The target is a DNA-binding response regulator of the OmpR family from Salinibacter ruber.

Target sequence: MNDTQARILLIEGNEVHARATRNCLEKWHDVVLSSSVEEALDRFVPSDFDLLIIDWRLPGESGLSFAHDLQEGLGGEDLPIMMQTSEDRAKYVREAVEAGVDDYVVKPVRCETLRERVALLLEPSPACPQIAL

Starting antibody Fv, numbered sequentially along each chain: VH: EVQLQESGPSLVKPSQTLSLTCSVTGDLDNINFWSWIRKFPGNKLEYMGYIIFRGSTDYHPSLKSRISITRDTSKNQHYLQLSSVTTEDTATYYCANLNFDYWGEGTLVTVSA VL: DIVLTQSPATLSVTPGDSVSLSCRASQSVEDEFHWYQQKSHESPRLLIKYASELESGIPSRFSGSGSGTDFTLSINSVETEDFGMYFCQQVDSLPLTFGGGTKLEIK

All structures and binding outcomes here are computed predictions, not measurements.

## Mutant 1: heavy-chain S56E, light-chain D92Y

Heavy-chain S56, in CDR-H2, hydrogen-bonds to and packs against target D103. Light-chain D92, in CDR-L3, forms a salt bridge with target R89 and a backbone hydrogen bond with A90. The mutant carrying S56E and D92Y is predicted to fall far short of the template (the best design so far, here the starting Fv). It yields no reliable bound structure. Glutamate may crowd or repel target D103, and tyrosine cannot keep the salt bridge, but their effects cannot be separated.

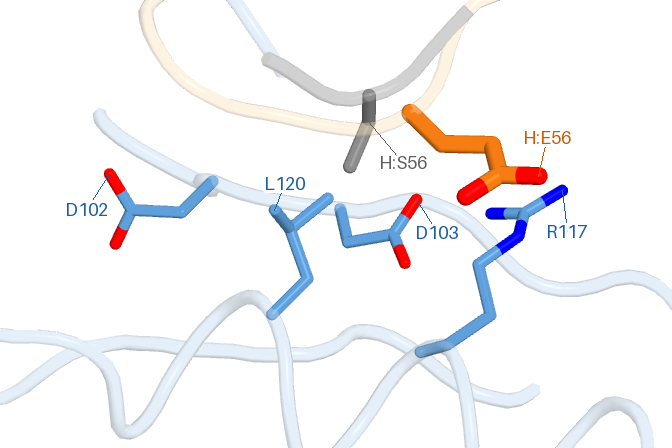
Heavy-chain S56E laid onto the template's pose, with the old side chain in gray, the new one in orange, and target D102, D103, R117 and L120 in blue. Dashes in these pictures mark polar contacts in a single prediction; a bond that most other predictions lack is treated as absent in the text.

## Mutant 2: light-chain S93E

Light-chain S93, in CDR-L3, only grazes target R89 and A90. For S93E, the computed result is a large loss of binding, with no dependable placement of the antibody. Target R89 might seem a natural partner for glutamate, but the added charge may be unwelcome so near target D88.

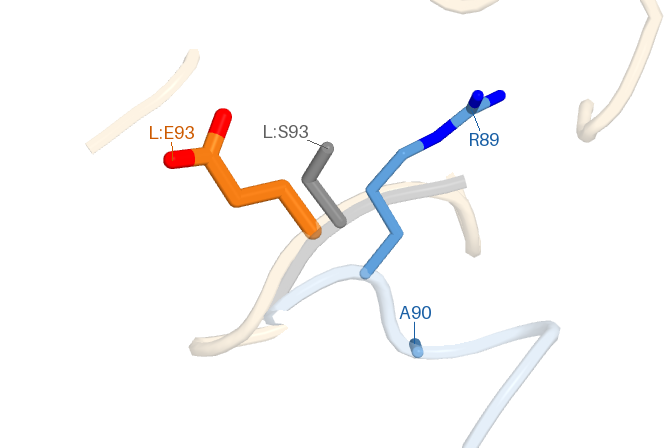
Light-chain S93E with target R89 and A90.

## Mutant 3: heavy-chain S56N

This edit replaces the heavy-chain serine that bonds to target D103 with another neutral, polar residue. On its own, S56N appears to strongly disfavor predicted binding, and the complex cannot be modelled with confidence. Asparagine can also donate hydrogen bonds, so its greater size is a plausible cause.

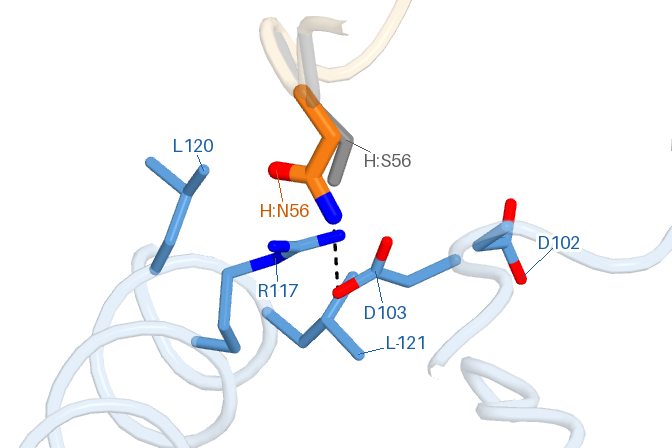
Heavy-chain S56N with target D102, D103, R117, L120 and L121.

## Mutant 4: light-chain L94F

Light-chain L94, in CDR-L3, rests against target A90. L94F is predicted to strengthen binding greatly, and this mutant becomes the template. The ring keeps A90 and reaches target V93, while heavy-chain I52 gains contact with target D102. The larger side chain probably covers more of the nonpolar face of this target helix.

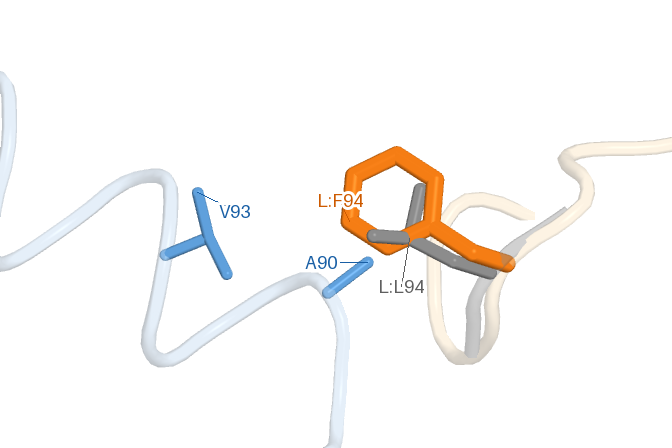
Light-chain L94F with target A90 and V93.

## Mutant 5: heavy-chain S56K

Heavy-chain S56 now hydrogen-bonds to the backbone of target D102 as well as to D103. The mutant carrying S56K greatly underperforms the template in predicted binding, and its position on the target is uncertain. Lysine complements the aspartates in charge, which suggests that limited room matters more here. Repulsion from target R117 may contribute.

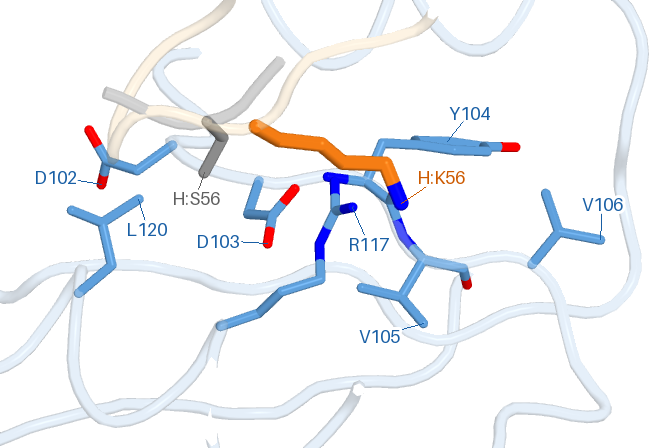
Heavy-chain S56K laid onto the template's pose, with target D102, D103, Y104, R117 and L120.

## Mutant 6: heavy-chain R54K

Heavy-chain R54, in CDR-H2, lies against target P80, D102 and L121 and forms a salt bridge with D102. For R54K, the prediction is a loss relative to the template. Lysine retains only the packing on D102, and heavy-chain T73 leaves target P126. In this template, arginine's longer reach and broad, flat tip seem to provide what charge alone does not.

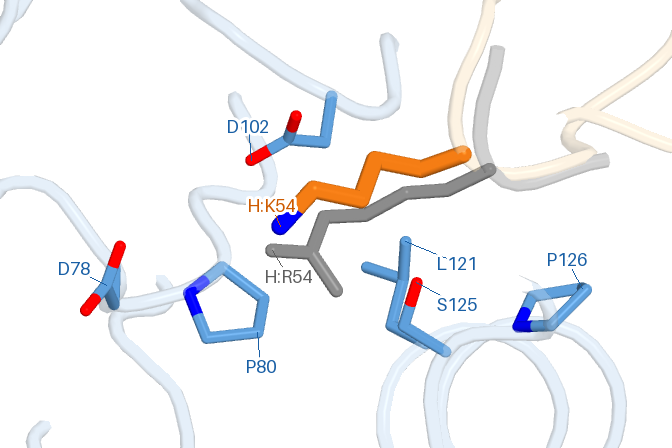
Heavy-chain R54K with target P80, D102, L121, S125 and P126.

## Mutant 7: heavy-chain Y50F

Heavy-chain Y50, in CDR-H2, makes only faint contact with target V93 in the template. By itself, Y50F appears to weigh heavily against modelled binding. The antibody shifts on the target, F50 packs against V93, and light-chain V91 gains a backbone hydrogen bond to target R94. These gains do not explain the loss, though the missing hydroxyl may help hold the original orientation.

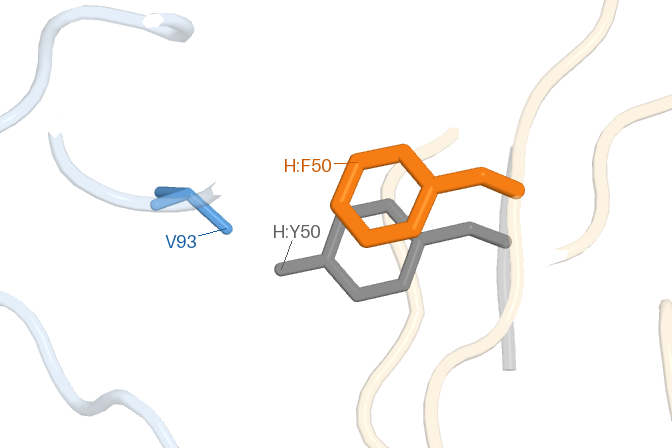
Heavy-chain Y50F with target V93.

## Mutant 8: heavy-chain F53L

Heavy-chain F53, in CDR-H2, packs against P126 near the end of the target chain. F53L is predicted to weaken binding. Leucine hardly reaches the proline, and a new backbone hydrogen bond from light-chain V91 to target R94 does not compensate. Aromatic rings stack well on proline, which probably accounts for the difference.

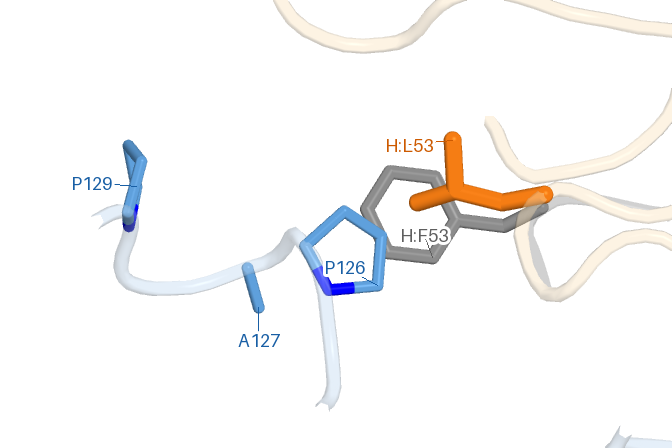
Heavy-chain F53L with target P126, A127 and P129.

## Mutant 9: heavy-chain R54H

This edit changes the heavy-chain arginine that spans target P80, D102 and L121. The mutant carrying R54H is expected to bind far less well than the template. Histidine hydrogen-bonds to D102 and still touches L121, but loses P80 and the salt bridge. Elsewhere in the heavy chain, I52 moves from target D102 to D103, S56 trades packing on D103 for a hydrogen bond to target R117, and T73 leaves target P126. A short, mostly neutral ring probably cannot seat this loop as a long, positive side chain does.

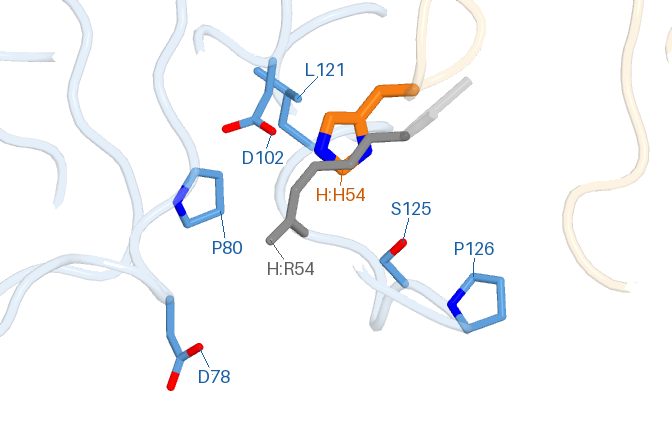
Heavy-chain R54H with target P80, D102, L121, S125 and P126.

## Mutant 10: heavy-chain I52N, light-chain V91M

Heavy-chain I52, in CDR-H2, packs against target V97 and D102, while light-chain V91, in CDR-L3, brushes target A90, K91 and R94. With I52N and V91M together, the computed result is a large loss, and no credible complex emerges. Asparagine puts a polar group against V97 and methionine may crowd the helix, so either edit could be responsible.

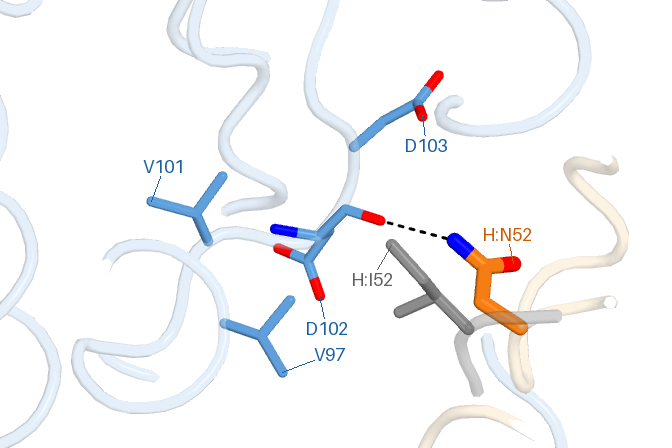
Heavy-chain I52N with target V97, V101, D102 and D103.

## Mutant 11: light-chain E32Q

Light-chain E32, in CDR-L1, packs against target K91 and forms a salt bridge with R94. Taken alone, E32Q appears roughly neutral for predicted binding, and the template keeps E32. Glutamine preserves the packing and hydrogen-bonds to R94, suggesting that shape and hydrogen bonding matter more here than charge.

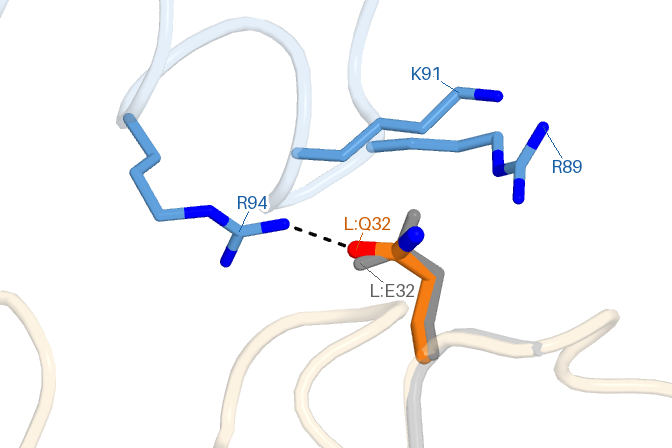
Light-chain E32Q with target R89, K91 and R94.

## Mutant 12: heavy-chain S56G, light-chain S93D

Heavy-chain S56 bonds to target D102 and D103, and light-chain S93 just touches target A90. Together, S56G and S93D are predicted to weaken binding. Glycine gives up the serine's hydrogen bonds, and D93 sits near the like-charged target D88. Heavy-chain Y50 and T57 gain contacts with target V93 and R117, respectively, but R54 loses target P80 and L121, and T73 loses P126. Repulsion from D88 would fit the S93E result, although this pair isolates neither edit.

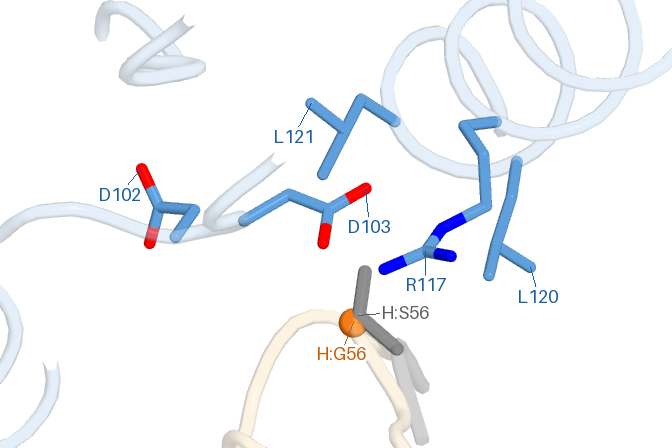
Heavy-chain S56G with target D102, D103, R117, L120 and L121.

## Mutant 13: heavy-chain I52F, light-chain D92L

Heavy-chain I52 rests on target V97 and D102, and light-chain D92 pairs with target R89 and the backbone of A90. The mutant carrying I52F and D92L outperforms the template in predicted binding and replaces it. F52 keeps both contacts and extends to target D103 and Y104. L92 gives up the salt bridge but keeps the A90 bond, and adds packing and a backbone hydrogen bond with target K91. Heavy-chain F33 also reaches target V93, and the light-chain V91 backbone bonds to target R94. Broader packing probably outweighs the lost charge pair, though neither edit can be credited alone.

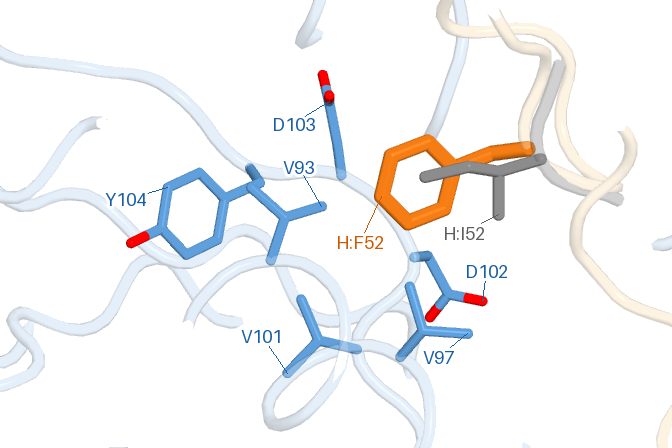
Heavy-chain I52F with target V93, V97, D102, D103 and Y104.

## Mutant 14: heavy-chain S56G

In the current template, heavy-chain S56 packs against and hydrogen-bonds to target D103 and R117. For S56G alone, the computed result is a gain, and the edit is carried forward. Glycine only skims those residues and target L120. Heavy-chain R54 loses its salt bridge with target D102, while framework R71 of the same chain gains one with target E123. Removing the side chain may let the loop settle into a tight space, consistent with the losses for larger residues. Mutant 12 differs in both its template and its S93D edit, so either could explain the contrast.

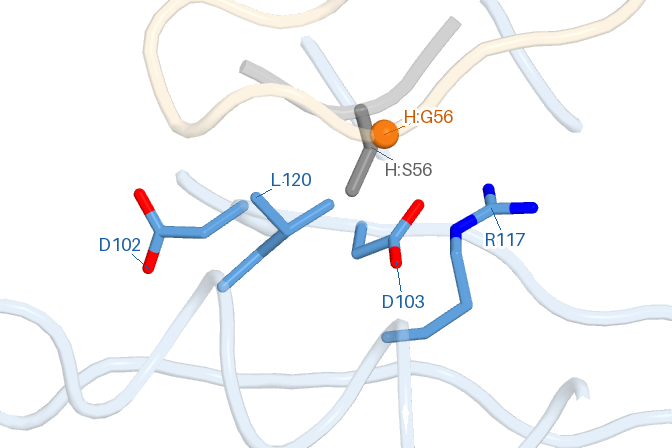
Heavy-chain S56G with target D102, D103, R117 and L120.

## Mutant 15: heavy-chain R54K

Heavy-chain R54 now packs against target P80, D102 and L121 and hydrogen-bonds to the L121 backbone. On this template, R54K appears to leave predicted binding about the same, and arginine stays. Lysine keeps D102 and L121 and bonds to target S125, while heavy-chain Y50 gains packing on target V93 and light-chain F94 on target R89. Unlike in mutant 6, there is no D102 salt bridge to lose, which may explain the tolerance.

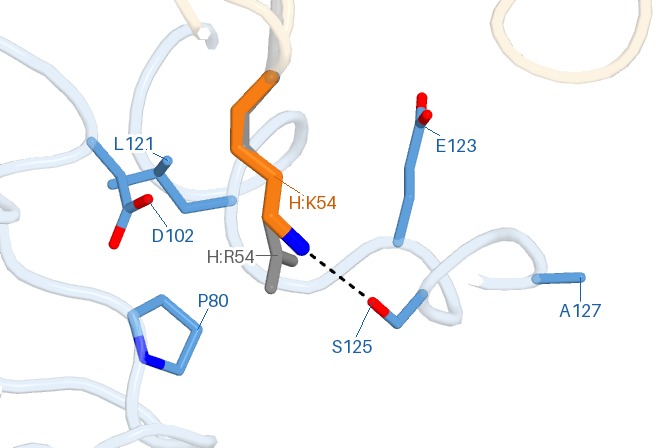
Heavy-chain R54K with target P80, D102, L121, E123 and S125.

## The resulting design

Mutant 14 is the best overall, combining heavy-chain I52F and S56G with light-chain D92L and L94F. Its interface is modelled with confidence, and it is predicted to bind far better than the starting Fv.

Final sequence: VH: EVQLQESGPSLVKPSQTLSLTCSVTGDLDNINFWSWIRKFPGNKLEYMGYIFFRGGTDYHPSLKSRISITRDTSKNQHYLQLSSVTTEDTATYYCANLNFDYWGEGTLVTVSA VL: DIVLTQSPATLSVTPGDSVSLSCRASQSVEDEFHWYQQKSHESPRLLIKYASELESGIPSRFSGSGSGTDFTLSINSVETEDFGMYFCQQVLSFPLTFGGGTKLEIK

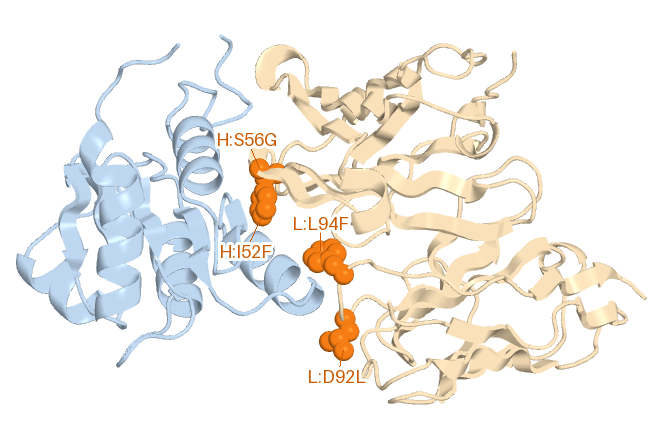
The final complex, with the target in pale blue, the antibody in pale orange and the changed side chains as orange spheres.

The predictions favor broad nonpolar coverage of the target helix bearing A90, V93 and V97, and of the neighboring Y104. Phenylalanines at light-chain 94 and heavy-chain 33 and 52 supply it, with help from heavy-chain L98, and the clearest single gain comes from light-chain L94F. Target K91 and R94 take polar partners from light-chain E30, E32 and Y50, although glutamine also serves at 32. Light-chain 92 accepts leucine, at least alongside heavy-chain F52, while bonding to the target through its backbone.

Near target D102 and L121, the models prefer a long, positive side chain at heavy-chain 54, with arginine the more dependable choice. They also favor phenylalanine at heavy-chain 53, tyrosine at 50 and, in the final setting, glycine at 56. They disfavor anything tried that is larger than serine at heavy-chain 56, histidine at heavy-chain 54, acidic residues at light-chain 93, and the pairing of heavy-chain I52N with light-chain V91M.